The target is an OmpR/PhoB-type domain-containing protein from Clostridia.

Target sequence: MFDITSDKVYVKTFGGFDLYYQGELIYFSSSKAKELLAILVDWSGKEVTLSHLAEILNEGERDETAAKQAVHLAWHRLKQTLKKYGIEKIVVKGRGTYAINKEAVVCDSYDMVRQVQGASNFFVGEYMPEYSWAEVTLSNLIRDYFEEGES

Starting binder: DDEEIKKILIEAADILLELLEDNGLDKYRKIFKTLKKRYKRRMRELRKELKKYYGDGDKKRRAEKRITQALKRFLDVIKLAAKVVIKAKKKQ

Backbone model:
Amino acid sequence: MFDITSDKVYVKTFGGFDLYYQGELIYFSSSKAKELLAILVDWSGKEVTLSHLAEILNEGERDETAAKQAVHLAWHRLKQTLKKYGIEKIVVKGRGTYAINKEAVVCDSYDMVRQVQGASNFFVGEYMPEYSWAEVTLSNLIRDYFEEGES
Amino acid sequence: DDEEIKKILIEAADILLELLEDNGLDKYRKIFKTLKKRYKRRMRELRKELKKYYGDGDKKRRAEKRITQALKRFLDVIKLAAKVVIKAKKKQ
């Protein structure tokens, strides 16, 4: 399903979190910006509040104001990276909320959840291994994988 | 002691890896082996956090909660692998 001429952004979550657009790997100079995007991808198009992002992105930070400021900085850097590649469309910002634009992406984990034929063949037991908060989604994918033959 | 619980789960996982292999369940064996390695790595990281945050009640409590969650999650994976083995044996 990798189409070098597609206007969709390919999001890889199995084995590591990376983005590809028209055959090019998207380079993130800010790890926090990349992690913010990963959180939005993990939420599968659902809106995530600033407060929730601050909790996830800056776990262990006791100063809520500092945690929210870190989200603002990460968001700014994310937008700059996306603008560089012409793919700002993959994220949307509401009033105090943030989300991935599912219409603009093709994602391996989304395809597996949707039961797209062959999608589970790319799952090898790792989902966003860079991020500890991804364990919940990983647990669900593991259950789905082991239970796929119960129908 | 969570170290003793971890040892028991790893021993159970090793037995299940043998059973998965013996029943020709290679795709599940490969995934389960990866998950066992991930569990061991995660436990090492969490134990380091627990020692690092000695005297910081909030961070220590979070690390302890995550250790418990990691144990529960891996136990669930062990149960899933066991179910697949049981299903395979019934078909034989």

All structures and binding effects described here are computed, not measured.

## Variant 1

I31L/T34Y/R41E/A81G ranks worse than the start, which remains the working design. Leu31 keeps the target's Tyr145 and Phe146 but loses isoleucine's contact with the loop from Phe123 to Gly125. Tyr34 gains a hydrogen bond to target Glu126, while the charge reversal at binder position 41 removes a salt bridge to it. The losses seem to outweigh the gain.

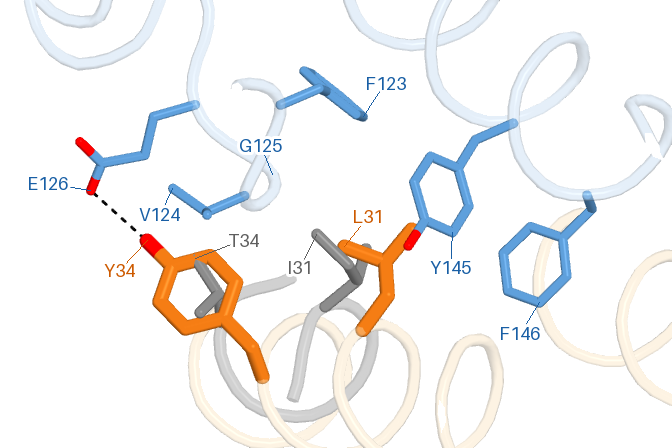
I31L and T34Y near target Phe123 to Glu126, Tyr145 and Phe146, with old side chains gray, new ones orange and target residues blue. Only one of the repeated predictions is pictured each time, with dashes for its possible hydrogen bonds; a bond that most other predictions lack is treated as absent in the text.

## Variant 2

R41K/L80M/A81D/K87R is far less likely to bind, by the model. The binder cannot be placed reliably, so its new contacts are unknown. Its Leu80 originally rests against target Ile142, Arg143, Phe146 and Glu147; disturbing that fit while putting a charged Asp81 near the phenyl ring may be costly.

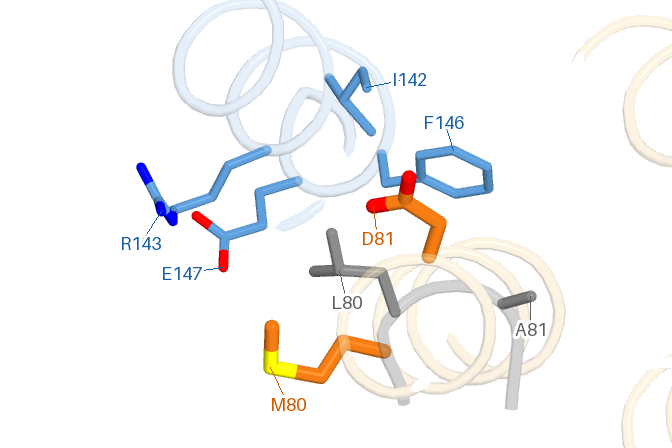
L80M and A81D laid onto the earlier pose, beside target Ile142, Arg143, Phe146 and Glu147.

## Variant 3

F32V/K59R/K72E/V84K is expected to enhance affinity and becomes the working design. Like valine, Lys84 lies against target Phe146, but its longer, charged side chain adds a hydrogen bond to that residue's backbone and a salt bridge to target Glu150. The other swapped residues make little or no contact, so V84K is the likeliest contributor, though it is not tested alone.

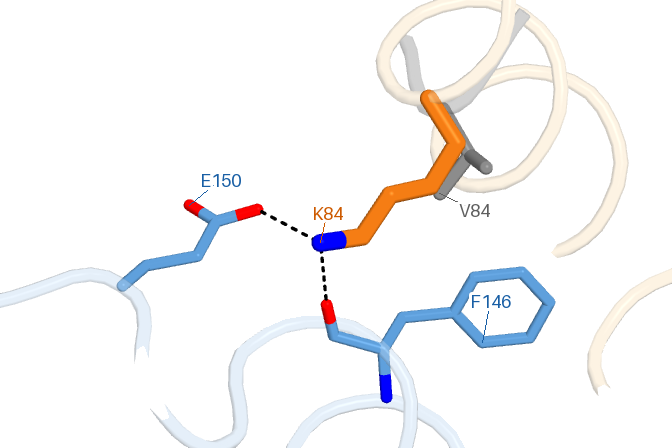
V84K with target Phe146 and Glu150.

## Variant 4

Y28P/R62K/V77S/L80P ranks far worse. Both prolines still meet target Phe146, but position 28 loses target Tyr145 and position 80 loses target Arg143. Ser77 only grazes target Ile142, and binder Lys84 loses its salt bridge. Proline lacks a backbone amide hydrogen and probably distorts both contacting helices.

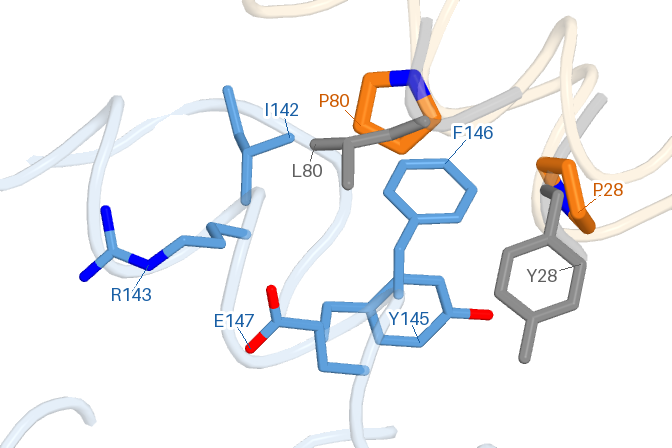
Y28P and L80P beside target Ile142, Arg143, Tyr145 and Phe146.

## Variant 5

With I31W/R62L/R73N/K87R, binding is far less likely, by the model. No trustworthy complex emerges. Of the replaced residues, only Ile31 is closely engaged, nestled among target Phe123, Val124, Tyr145 and Phe146. Tryptophan may be too bulky for that space.

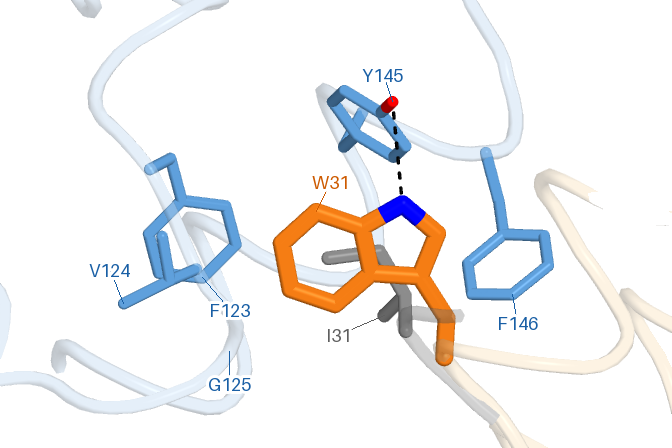
I31W among target Phe123, Val124, Gly125, Tyr145 and Phe146.

## Variant 6

R38K/L80M/A81I is expected to reduce affinity sharply. Lys38 preserves arginine's contacts, Met80 adds target Ile142, and Ile81 settles against target Phe146, while binder Ile31 loses that ring. Extra bulk may shift the fit around it, but the contacts do not explain so large a drop.

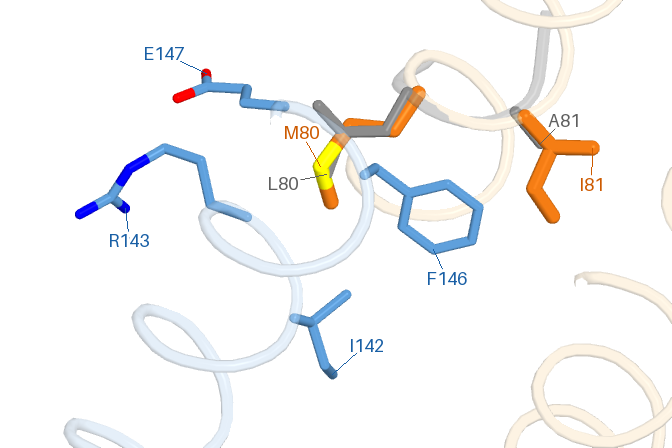
L80M and A81I near target Ile142, Arg143 and Phe146.

## Variant 7

R42H/V77M/L80Q ranks far worse. Met77 retains target Ile142 and His42 stays peripheral, but Gln80 loses target Arg143, keeping only Phe146. A new salt bridge from binder Asp76 to that arginine does not rescue the variant. A polar amide may be a poor substitute for leucine's hydrocarbon surface.

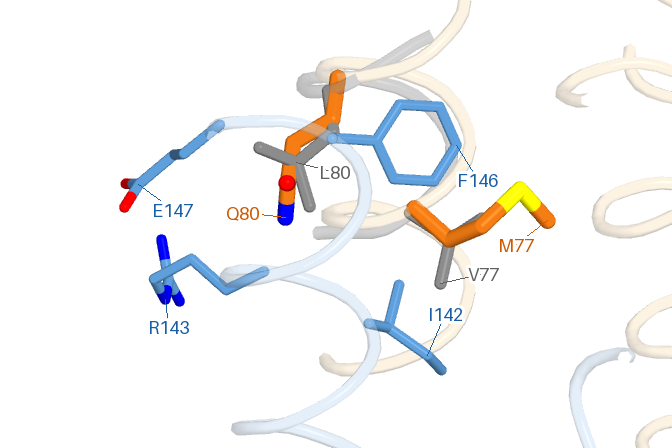
L80Q and V77M beside target Ile142, Arg143 and Phe146.

## Variant 8

Y28F/T34A/L35A ranks better and is carried forward as the working design. Phe28 holds target Tyr145 and Phe146 without tyrosine's hydroxyl. Ala34 keeps target Gly125 but drops Glu126, and Ala35 gives up leucine's contacts with target Gly125 and Ile142.

Elsewhere, binder Lys27 gains a backbone hydrogen bond to target Tyr145, while binder Ile31 and Ala81 close in on target Ile142 and Phe146, respectively. Smaller side chains may let the helix seat more snugly, though no single swap can be credited.

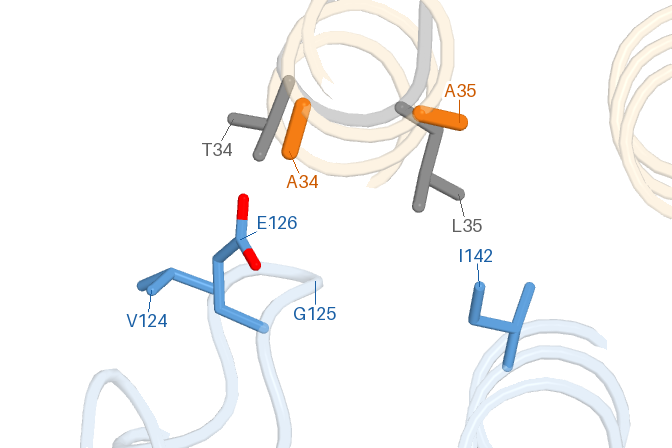
T34A and L35A near target Val124, Gly125, Glu126 and Ile142.

## Variant 9

F28V/I31L/D56E/K84M makes binding far less likely, by the model. The binder's placement is uncertain, leaving only the old contacts as a guide. Val28 removes a ring from beside target Tyr145 and Phe146, Leu31 reshapes the neighboring contact, and neutral Met84 cannot form a salt bridge with target Glu150. Any of these could contribute.

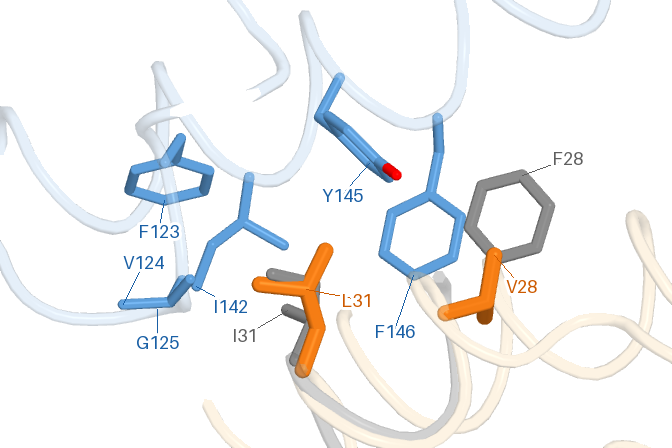
I31L and F28V with target Phe123, Val124, Ile142, Tyr145 and Phe146.

## Variant 10

R41H/R42Q/K87R ranks about the same, so the working design stands. Position 41 has no lasting contact before or after. Gln42 replaces a salt bridge to target Glu135 with a hydrogen bond, and Arg87 maintains the bridge to target Glu150. Keeping these polar partners may explain the tolerance.

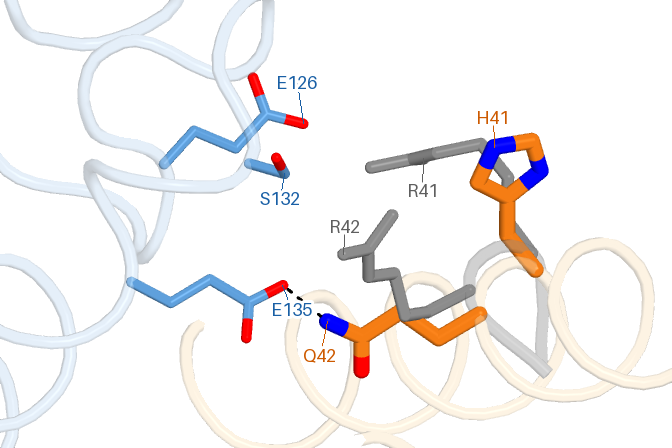
R42Q and R41H near target Glu126, Ser132 and Glu135.

## Variant 11

K30P/I31V/E49K leaves expected affinity essentially unchanged and is not kept. Val31, beta-branched like isoleucine, exchanges target Val124 for Gly125 and retains the rest of the hydrophobic patch. Position 30 only skims target Val124, and position 49 stays clear. Proline appears tolerable at this helical site, despite some lost contacts elsewhere.

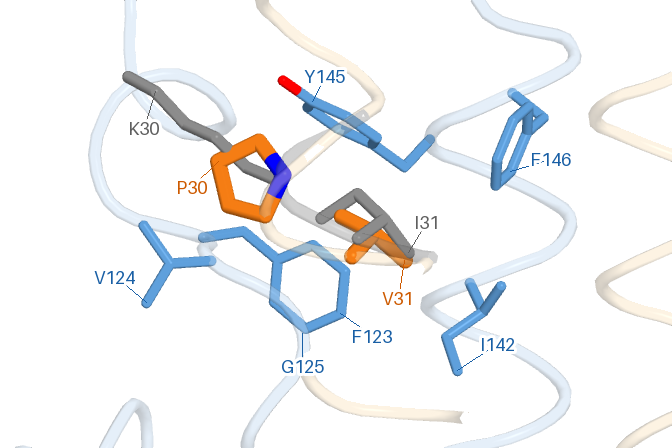
I31V and K30P beside target Phe123 to Gly125, Ile142, Tyr145 and Phe146.

## Variant 12

K27E/R38S/R73H is expected to reduce affinity greatly. Glu27 loses the backbone hydrogen bond to target Tyr145, and short Ser38 no longer reaches target Leu138. His73 picks up target Leu138 and Ser139 but forfeits the salt bridge to Glu135. Removing positive charge plausibly suits this acidic surface poorly.

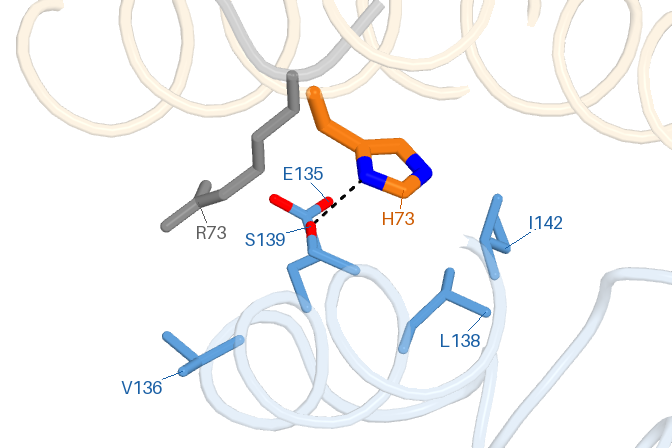
R73H with target Glu135, Leu138 and Ser139.

## Variant 13

F28L/R59V/R66A/K87S ranks far worse. Leu28 still contacts target Tyr145 and Phe146. Val59, however, loses a hydrogen bond to the backbone of target Gly60, and Ala66 and Ser87 lose salt bridges to target Glu59 and Glu150. These polar losses are a likely cause, although the missing ring may also matter.

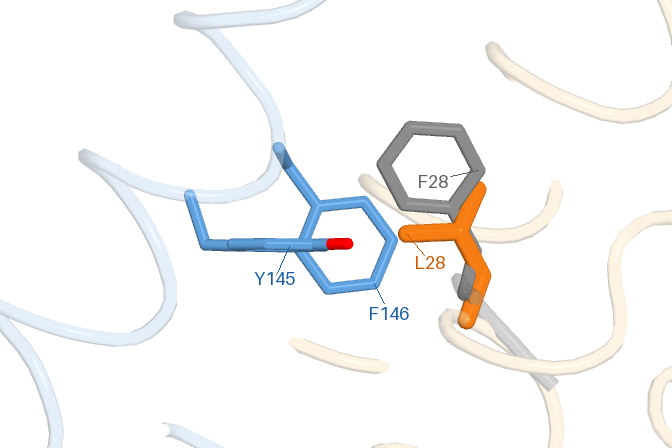
F28L beside target Tyr145 and Phe146.

## Variant 14

I31V/V77T/K91A is about as likely to bind, by the model, and is not adopted. Val31 trades target Phe123 and Val124 for Gly125 while keeping Ile142, Tyr145 and Phe146. Thr77 only brushes target Ile142, and position 91 remains outside the interface. The similar, beta-branched shapes probably limit the disruption.

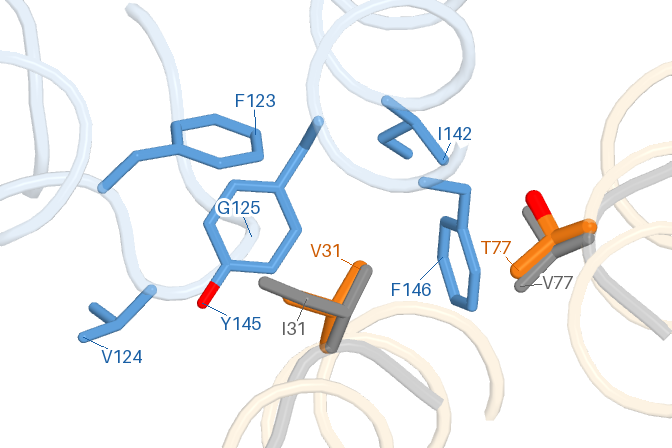
I31V and V77T near target Phe123 to Gly125, Ile142, Tyr145 and Phe146.

## Variant 15

For F28Y/I31V/L80G/K84L, a large reduction in affinity is expected. Tyr28 and Val31 retain the target's Tyr145 and Phe146, but Gly80 loses target Arg143 and scarcely meets Phe146. Leu84 touches target Phe146 and Glu150 without lysine's hydrogen bond or salt bridge. Since Val31 is tolerated in other variants, positions 80 and 84 are stronger suspects.

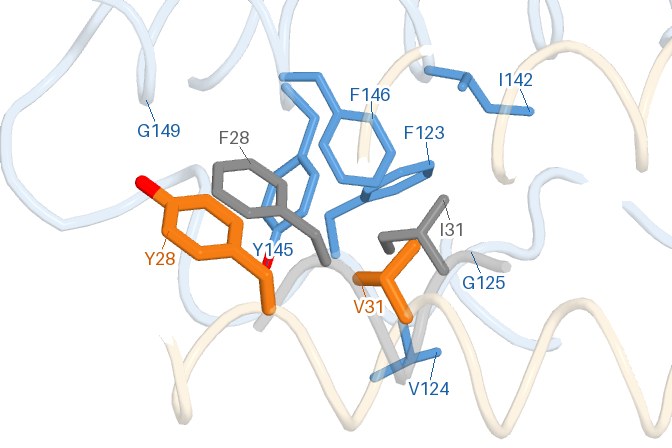
I31V and F28Y with target Phe123, Ile142, Tyr145, Phe146 and Gly149.

## Variant 16

R38Q/R41W/R66G/L80V ranks far worse. No dependable binding geometry is found. Gly66 cannot reproduce arginine's salt bridge to target Glu59, and Val80 may be too short to span target Arg143 and Phe146 as leucine does, but the cause remains unresolved.

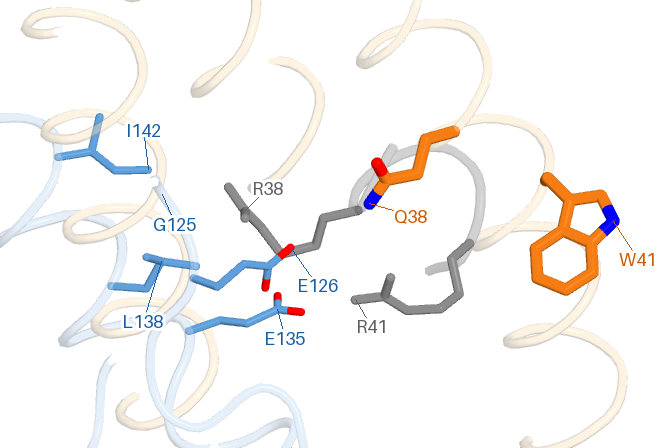
R38Q and R41W laid onto the earlier pose, near target Glu126, Glu135 and Leu138.

## Final design

The best design overall is variant 8, which carries Y28F/F32V/T34A/L35A/K59R/K72E/V84K. It ranks better than the start, and its interface is predicted with confidence.

Final binder: DDEEIKKILIEAADILLELLEDNGLDKFRKIVKAAKKRYKRRMRELRKELKKYYGDGDRKRRAEKRITQALERFLDVIKLAAKKVIKAKKKQ

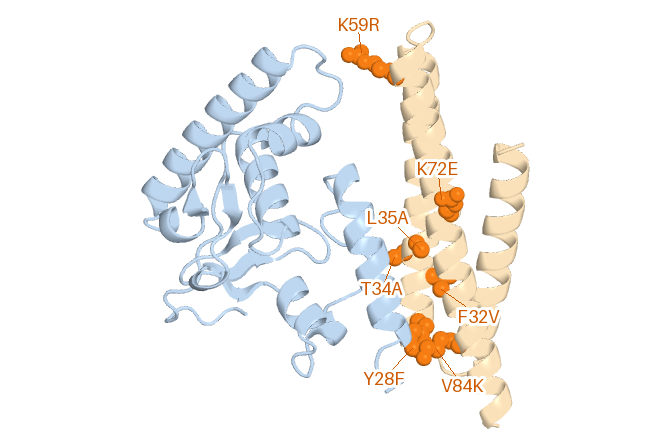
The final complex, with the target pale blue, the binder pale orange and side chains that differ from the start as orange spheres.

## What the target wants

The predictions favor a hydrophobic center around target Ile142, Tyr145 and Phe146. On the binder, this means an aromatic ring at 28, isoleucine or valine at 31, a compact residue at 77 and leucine at 80. Every variant replacing Leu80 ranks far worse, though always alongside other swaps. Alanines at 34, 35 and 81 appear to leave room for a close fit.

Around that center, the predictions favor positive side chains facing the target's glutamates: binder Lys84 and lysine or arginine at 87 for Glu150, Arg42 and Arg73 for Glu135, and Arg66 for Glu59. Glutamine seems acceptable at binder position 42. The predictions argue against proline at 28 or 80, leucine or tryptophan at 31, bulk or negative charge at 81, and removing several contacting basic residues at once.